The site on this phasin protein from Cohaesibacter marisflavi offers a binder an awkward mixture of chemistry. Two short stretches of chain, each running from a loop into a helix, present charged side chains, serines and backbone polar groups, with only a few small hydrophobic patches among them. Any polar group that a binder covers loses its water and needs a new partner.

The target sequence is: MRKDEEEQETTSLTVPVAPITGRHIDPTNQIKTLMKGNHMFKKFHDILIDGSKGVSAYKKCASVARESALENPDYAAPYFLISIITQDFADNYDREPLSSSVAKDQIDRIERYTKLLDEAFSTGTAQDQVAALNSISQEIVKEISSAS

The starting design, a 93-residue minibinder, is: SLTERDRKALERAAEQVAEQLKNIDDEDVAPGNFVDAAEYPLDTEEDVQFFISIFAKALKAASPENRKKFLEILEGMPTGLDELIELLKKALN

In silico complex, binder last:
């Protein structure tokens, strides 16, 4: 029995593709899976563009990201990264108005990060997820260094 | 209450809004700078009057079209600043 239990369960963090319902797909589980899909992180960009687009919106974004990290242990790392970059931006511009170029550039960066994370955590492999986290983490380090 | 450092920071924010209102393409950032400035501790009537005077001055320097757009964007935000916005509008009349 060469196929028995040999590592398929231990090697995959991906959502299993269970093609067959005879197999009774539980509609509740399918809805939960879809809700976790492409839009887990888009809300952070939405907080910025639906709000003030200013420092106050970034503080809100960071607060929601920290709460999400605590509530969702399986996704704590990406939520933490979002919380760090948004809070750092807010701290750097405390008592300082935003120029239009700075504001636009930061919103575009958050949009790019949230899209990368949504893709990696909805359809990506564990390797894709690590790559997205590492890429974003490297960019955060660069931004912190250049802001000082 | 506003410290001297706070008042200087608020003046810089109002100046940035005035500069941004010269260019309609900056329309989303200027109202956000106003919202951020409103987080300072405006505890007294003097603090509020100072805040309103510097932002009313910035808006009076803008074209009527850009001033109207600023207020429309600001009123569309879920900020909880309705009383400050009404005082600002009164100061512009």
């Amino acid at each position: 029995m060469r196929k028995d239990e040999e590592e398929q369960e231990t090697t995959s963090l991906t959502v299993p593709v269970a093609p067959i319902t005879g197999r009774h797909i539980d509609p509740t589980n399918q809805i939960k899976t879809l809700m976790k899909g492409n839009h887990m992180f888009k809300k952070f960009h939405d907080i910025l563009i639906d709000g003030s687009k200013g420092v106050s919106a970034y503080k809100k974004c960071a607060s929601v990201a920290r709460e999400s990290a605590l509530e969702n242990p399986d996704y704590a790392a990406p939520y933490f990264l979002i919380s760090i970059i948004t809070q750092d931006f807010a701290d750097n511009y405390d008592r300082e108005p935003l120029s239009s170029s700075v504001a636009k550039d930061q919103i575009d960066r958050i949009e790019r990060y949230t899209k990368l994370l949504d893709e990696a955590f909805s359809t990506g492999t564990a390797q894709d997820q690590v790559a997205a986290l590492n890429s974003i983490s490297q960019e955060i380090v660069k931004e912190i260094s250049s802001a000082s | 209450s506003l410290t001297e450092r706070d008042r200087k920071a608020l003046e810089r924010a109002a100046e940035q809004v005035a500069e941004q209102l010269k260019n309609i393409d900056d329309e989303d950032v200027a109202p956000g700078n106003f919202v951020d400035a409103a987080e300072y501790p405006l505890d007294t009537e003097e603090d509020v009057q100072f805040f309103i005077s510097i932002f009313a001055k910035a808006l009076k320097a803008a074209s009527p079209e850009n001033r109207k757009k600023f207020l429309e964007i600001l009123e569309g935000m879920p900020t909880g600043l309705d009383e400050l916005i009404e005082l600002l509008k009164k100061a512009l009349n």

All structures and outcomes here are computed, with no measured affinity behind them.

At the outset, the binder's first helix lies along the target loop from Arg95 to Leu98. Its second helix reaches both stretches, around target Ser100 and from target Ser52 to Lys59. Each variant is made from the running best, initially this design.

In this binder, Val29 to Asn with Asn33 to Ile sharply reduces predicted binding. Both positions are in the second helix. Asn29 trades valine's packing against target Leu98 for a hydrogen bond to that residue's backbone, while Ile33 still rests on target Pro97 but loses its own bond to the Leu98 backbone. Polar and nonpolar groups have changed places, and they do not appear interchangeable.

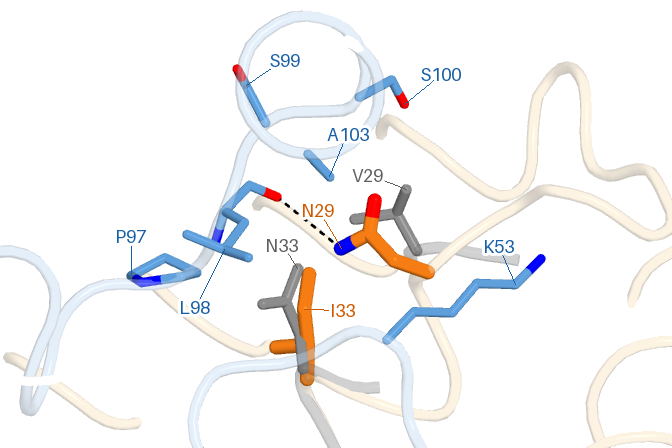
Val29 to Asn and Asn33 to Ile near target Pro97, Leu98 and Ala103, with old side chains gray, new ones orange and target residues blue. In every panel, a dashed line is a polar contact in that particular model; the text goes by what most predictions agree on, which may be fewer bonds.

All told, the variant with Gln20 to Tyr and Asn33 to Tyr is predicted to bind far more weakly. The original amides, one from each interface helix, both hydrogen-bond to the backbone of target Leu98. Bulky rings probably cannot reproduce that geometry, though the variant has no reliable docked position to inspect.

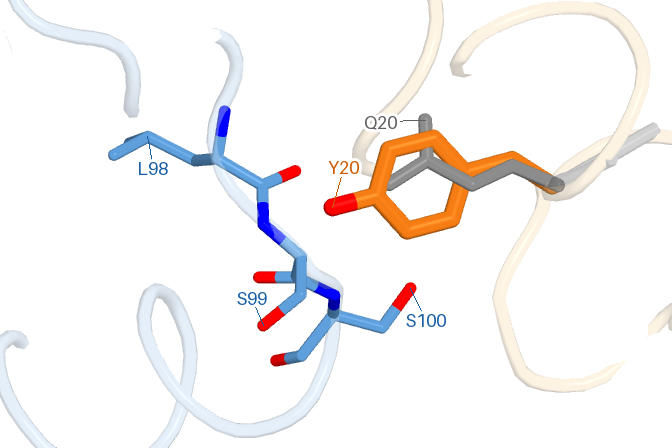
Gln20 to Tyr, overlaid on the earlier pose, beside target Leu98, Ser99 and Ser100.

With Ala13 to Asp and Val29 to Pro, the computed affinity falls steeply. Ala13, in the first helix, only grazes target Pro97, whereas Val29 packs against target Leu98 and Ala103. The placement of this variant is uncertain. Proline may distort the second helix, or aspartate may be repelled by target Glu96.

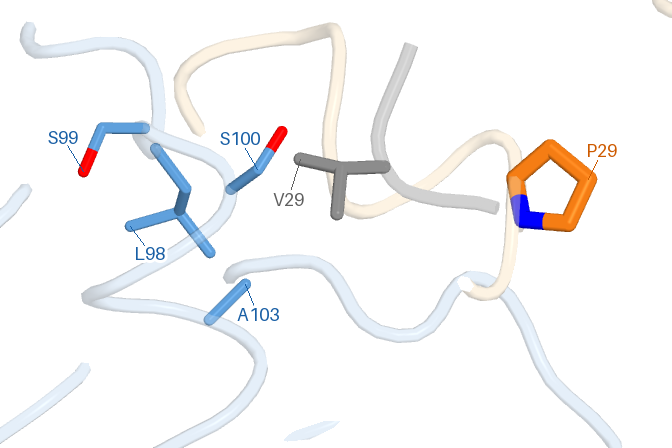
Val29 to Pro, overlaid on the earlier pose, near target Leu98 and Ala103.

The outcome of Asn33 to Asp with Asp36 to Glu is a large predicted loss of binding, and no convincing complex emerges. Asp36, in the second helix, hydrogen-bonds to the backbone of target Val55 and Ser56 and to the Ser56 hydroxyl, much as a carboxylate caps the start of a helix. An extra methylene could spoil that fit, although Asn33 also loses its donor group.

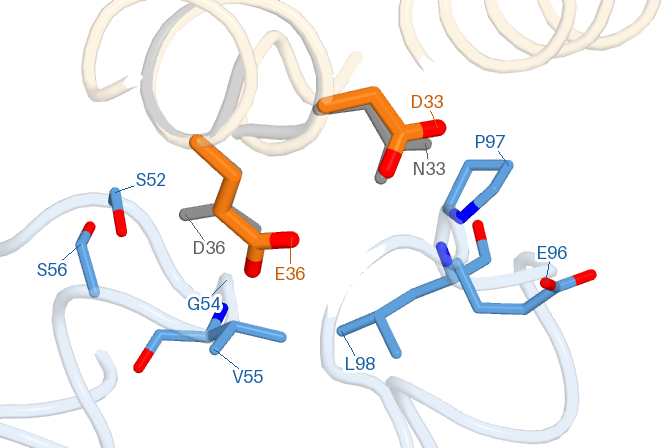
Asp36 to Glu and Asn33 to Asp, overlaid on the earlier pose, near target Val55, Ser56, Pro97 and Leu98.

Consider Tyr40 to Phe with Gln49 to Glu. Relative to the running best, predicted affinity is neither raised nor lowered to any real extent. Phe40, in the loop after the second helix, packs against target Arg95 as tyrosine does, so the hydroxyl seems dispensable. Position 49, in the third helix, makes no lasting contact in either form. Neither replacement is kept.

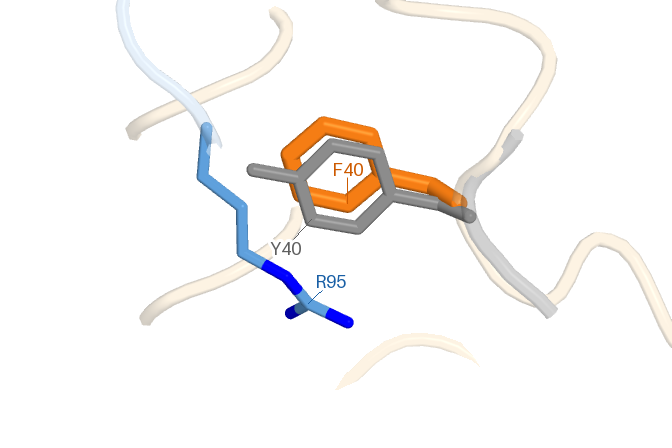
Tyr40 to Phe beside target Arg95.

The binder bearing Glu39 to Pro and Tyr40 to Trp is expected to engage the target far less tightly than the running best does. Proline, at the end of the second helix, gives up the salt bridge to target Lys59 and meets target Arg95 instead, while tryptophan finds no stable partner. The binder shifts, making some new contacts but losing the packing of Val29 on target Ala103 and of Asp36 on target Val55.

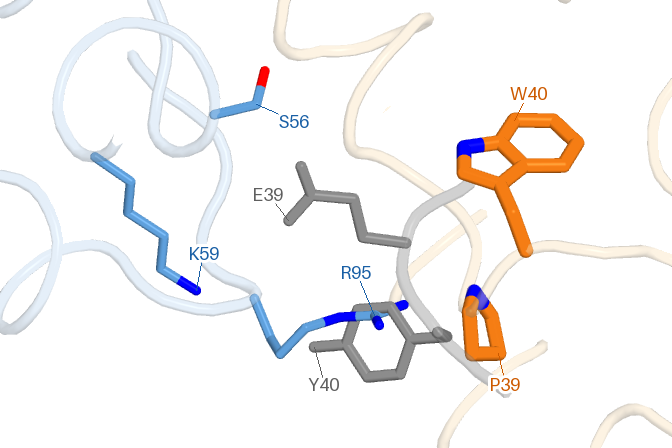
Glu39 to Pro and Tyr40 to Trp near target Ser56, Lys59 and Arg95.

In this binder, Ala62 to Ser with Pro78 to Asp leaves predicted binding essentially unaltered. Both lie in loops. Position 62 stays clear of the target, and Asp78 loses only proline's glancing approach to target Asp50, so little is at stake. The starting design remains the running best.

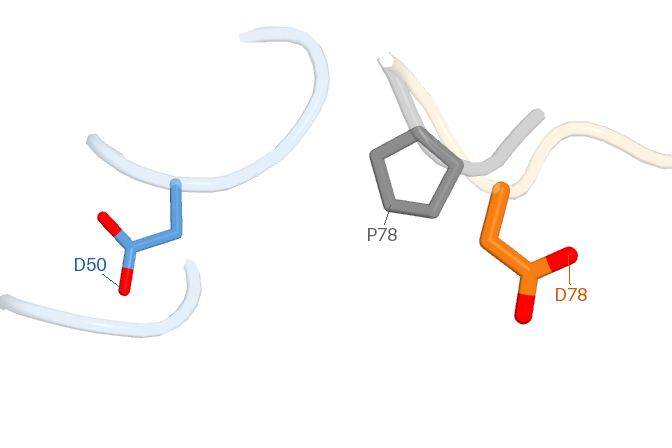
Pro78 to Asp near target Asp50.

All told, the variant with Asp26 to Ser and Tyr40 to Glu binds much more weakly in the prediction. Glu40 replaces ring packing with a salt bridge to target Arg95, but Ser26, early in the second helix, loses aspartate's hydrogen bond and packing with target Ser100. The binder moves, and Val29 leaves target Ala103. An exposed ion pair, competing with water, is apparently poor compensation.

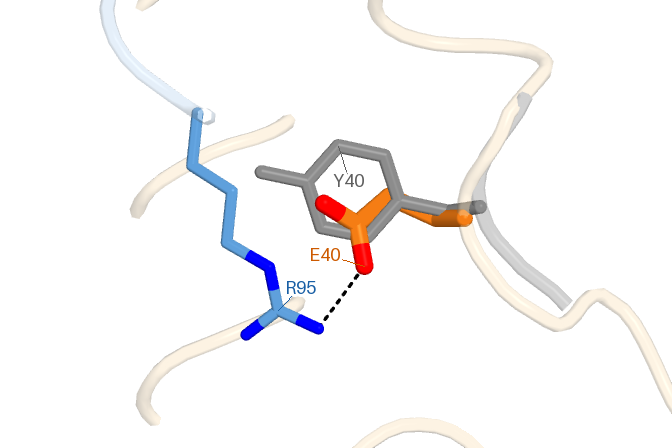
Tyr40 to Glu beside target Arg95.

With Ala13 to Arg and Asp36 to Asn, the modelled affinity drops a long way. There is no trustworthy pose to explain it. Asparagine keeps aspartate's size but turns an acceptor into a donor, which should suit the backbone NH groups of target Val55 and Ser56 less well. The long arginine near target Pro97 may also contribute.

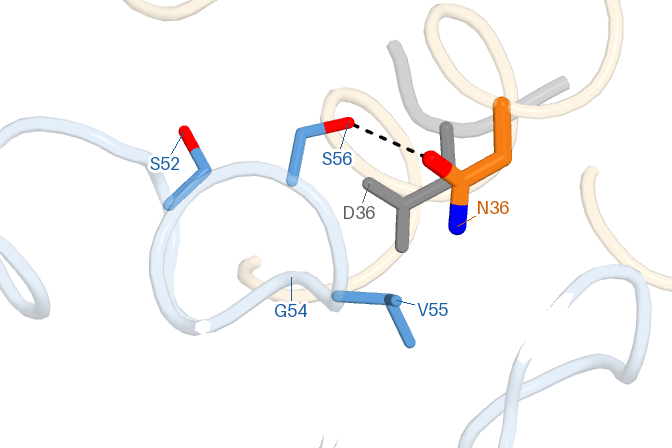
Asp36 to Asn near target Gly54, Val55 and Ser56.

The outcome of Asp6 to Gly with Asn33 to Val is a heavy loss of computed binding, with the binder's position unresolved. Glycine cannot form the salt bridge from the first helix to target Arg95, and valine has no side-chain group to bond with the backbone of target Leu98. Either omission could be responsible.

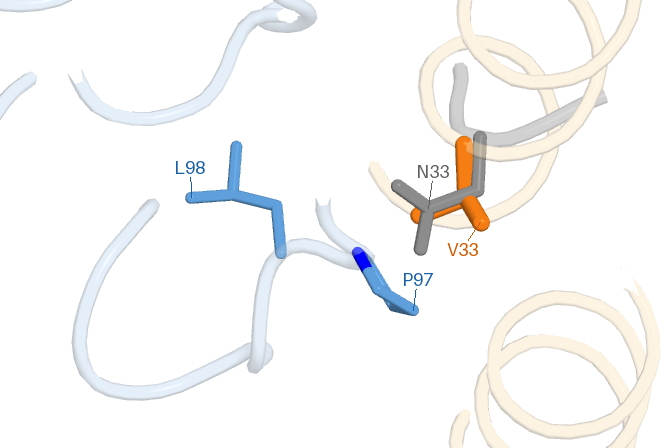
Asn33 to Val beside target Pro97 and Leu98.

Consider Arg12 to Met with Asp26 to Ser. Against the running best, predicted affinity is greatly lowered. Met12, in the first helix, surrenders the salt bridge to target Glu96 and merely brushes target Pro97, and Ser26 again releases target Ser100. The second helix gains contacts at target Ser52 and Lys53, but the binder's Gln20 and Val29 lose their hold on target Leu98 and Ala103, respectively. The damage thus spreads beyond the replaced residues.

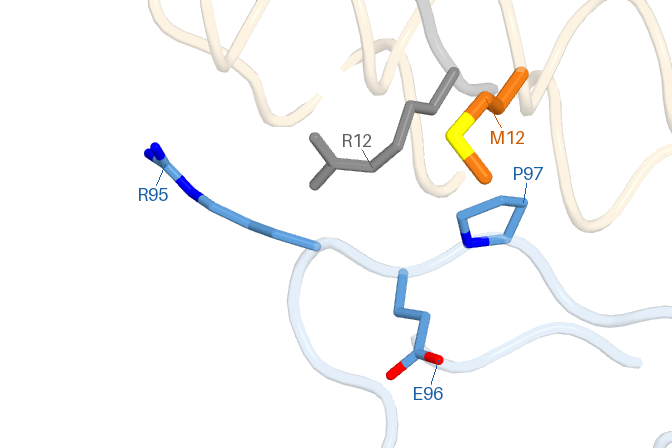
Arg12 to Met near target Arg95, Glu96 and Pro97.

The binder bearing Arg5 to Glu and Gln16 to Met is predicted to engage the target more tightly than the running best does. Both sit in the first helix. Where glutamine packs only against target Pro97, the flexible, nonpolar methionine extends across Pro97, Leu98 and Ser99. That is the likelier source of the gain, although Glu5, just within reach of target Arg95, may help electrostatically. This variant becomes the running best.

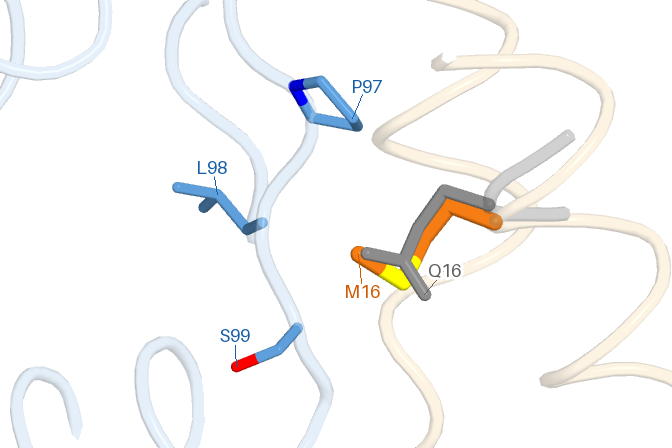
Gln16 to Met beside target Pro97, Leu98 and Ser99.

In this binder, Ala13 to Tyr with Pro31 to Val boosts predicted binding. Tyrosine spans a gap that alanine leaves open, lying against target Arg95, Glu96 and Pro97 and hydrogen-bonding to the Glu96 backbone. Val31, in the second helix, adds packing on target Ser52, and the binder's Asp28 gains a backbone hydrogen bond to that serine. The binder's Arg12 loses its salt bridge to target Glu96 and Val29 sheds some packing, apparently an affordable price. Both replacements are carried forward, and either may underlie the gain.

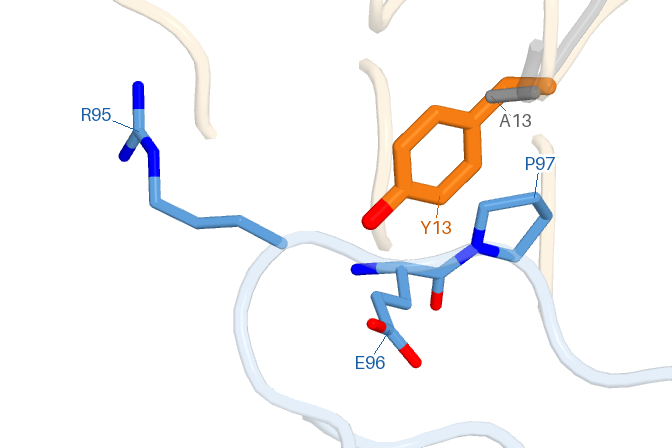
Ala13 to Tyr beside target Arg95, Glu96 and Pro97.

All told, the variant with Met16 to Glu and Glu39 to Gln has weaker predicted binding. Glu16 retains only the contact with target Pro97, as glutamine did, suggesting that a polar tip suits this patch less well. Neutral Gln39 loses both the salt bridge to target Lys59 and the hydrogen bond that glutamate makes to target Ser56 in the running best.

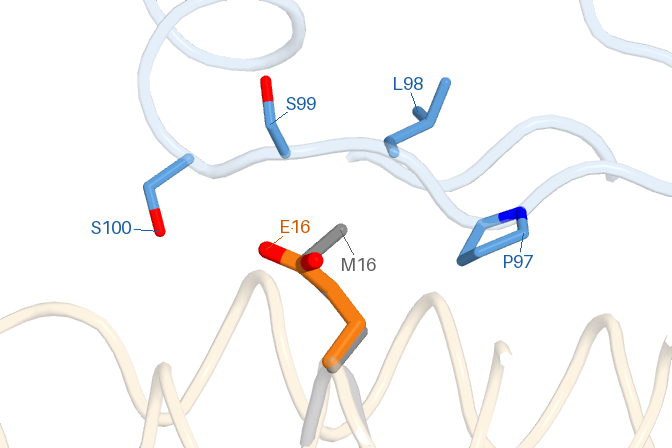
Met16 to Glu near target Pro97, Leu98 and Ser99.

With Asp6 to Glu and Gly32 to His, the expected affinity falls sharply. Glu6 keeps the charge but not the salt bridge to target Arg95. Gly32, in the second helix, skims target Gly51, Ser52 and Gly54; histidine there packs on Gly54 and bonds to the backbone of target Val55. However, the binder's Asp28 and Val31 lose their contacts with Ser52, and its Asp36 no longer packs on Val55. The ring probably crowds out its neighbours.

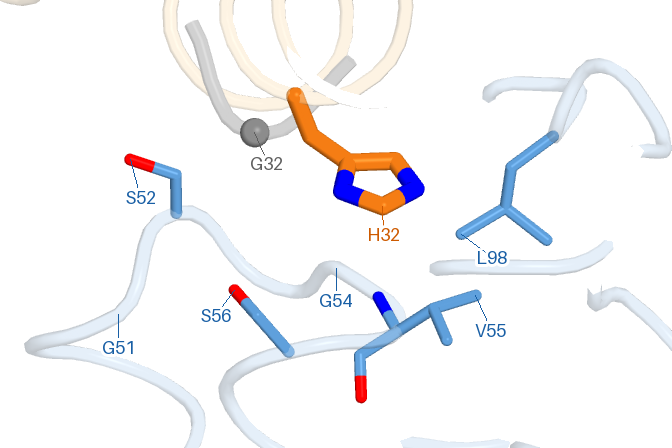
Gly32 to His near target Ser52, Gly54 and Val55.

The outcome of Val31 to Leu with Asn33 to Asp is a loss of predicted binding. Local contacts hardly explain it, since Leu31 still meets target Ser52, and Asp33 still packs on target Pro97 and bonds to the Leu98 backbone. Elsewhere, the binder's Arg12 regains target Glu96, but its Gln20, Asp28 and Glu39 lose polar links to target Ser100, Ser52 and Lys59, respectively.

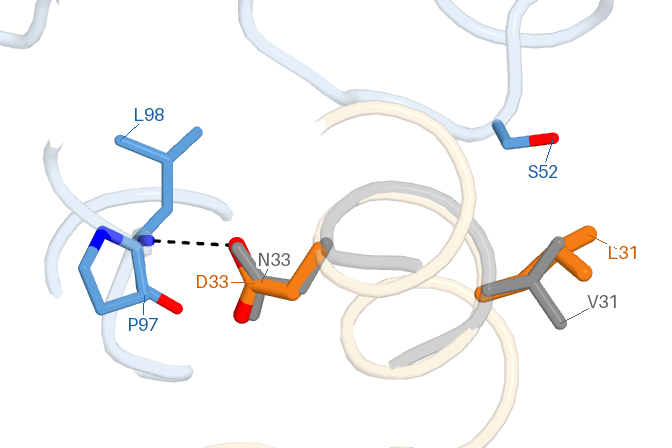
Asn33 to Asp and Val31 to Leu near target Ser52, Pro97 and Leu98.

Consider Asp26 to Ser with Val29 to Ile. Relative to the running best, computed affinity is lowered. This time serine keeps the hydrogen bond to target Ser100, but it cannot sustain the salt bridge that Asp26 now makes with target Lys104. Ile29 holds target Ala103 while exchanging Lys104 for Lys53, and the binder's Asp28 and Val31 again lose their contacts with target Ser52.

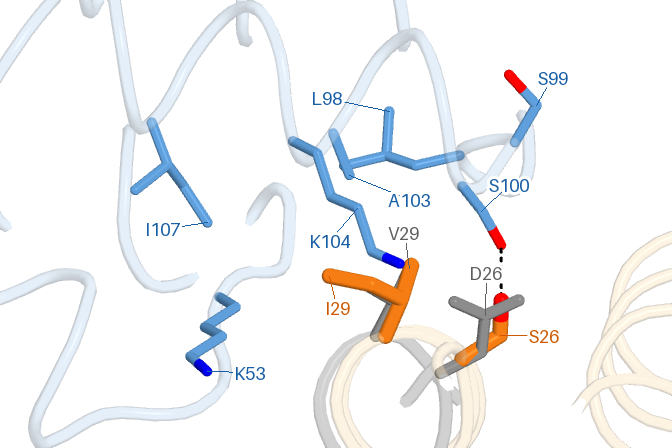
Val29 to Ile and Asp26 to Ser near target Lys53, Ser100, Ala103 and Lys104.

The binder bearing Tyr13 to Leu and Val29 to Met is predicted to engage the target less tightly than the running best does. Leucine packs only on target Pro97, forfeiting the ring's wider coverage and its hydrogen bond. Met29 reaches more of the target than valine, adding Lys53 and Ser100, and the binder's Arg12 recovers target Glu96. These gains apparently fail to offset the missing tyrosine and the detachment of binder Asp28 and Val31 from target Ser52.

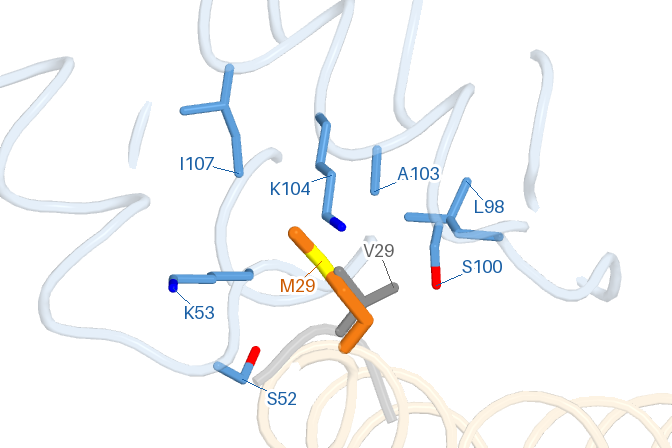
Val29 to Met near target Lys53, Ser100, Ala103 and Lys104.

The best design overall carries Arg5 to Glu, Ala13 to Tyr, Gln16 to Met and Pro31 to Val. It is predicted to bind far better than the start, through a confidently modelled interface.

Its sequence is: SLTEEDRKALERYAEMVAEQLKNIDDEDVAVGNFVDAAEYPLDTEEDVQFFISIFAKALKAASPENRKKFLEILEGMPTGLDELIELLKKALN

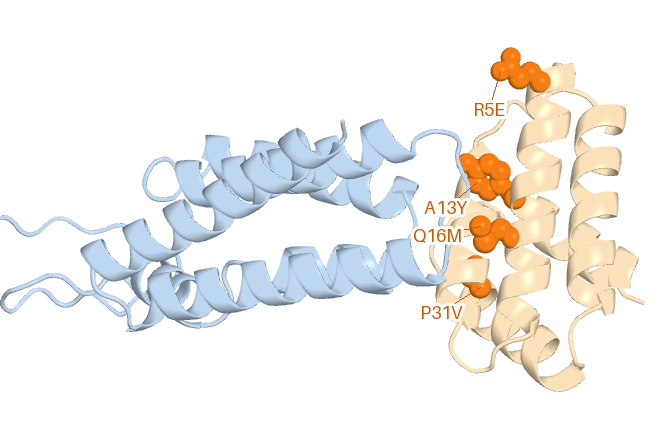
The final complex, with the target pale blue, the binder pale orange and side chains that differ from the start as orange spheres.

The predictions favor a binder that covers the target loop from Arg95 to Ser99 broadly, with a hydrogen-bonding aromatic at position 13, a flexible hydrophobe at 16 and a phenyl ring at 40. They favor the amides Gln20 and Asn33 against the backbone of target Leu98, and carboxylates of the right reach: Asp6 for target Arg95, Asp26 for Ser100 and Lys104, Asp28 for Lys53, Asp36 for the Val55 and Ser56 backbone, and Glu39 for Lys59. Between the two target stretches they favor compact binder residues, valine at 29 and 31 and glycine at 32, which preserve the close approach to target Ser52.

The things to avoid are bulk in that narrow region, new prolines in the second helix, hydrophobes in place of the amides, and neutralizing or lengthening those carboxylates. Because the replacements come in pairs, each single preference is an inference, but an added contact is repeatedly no guarantee of better predicted binding when established ones are lost.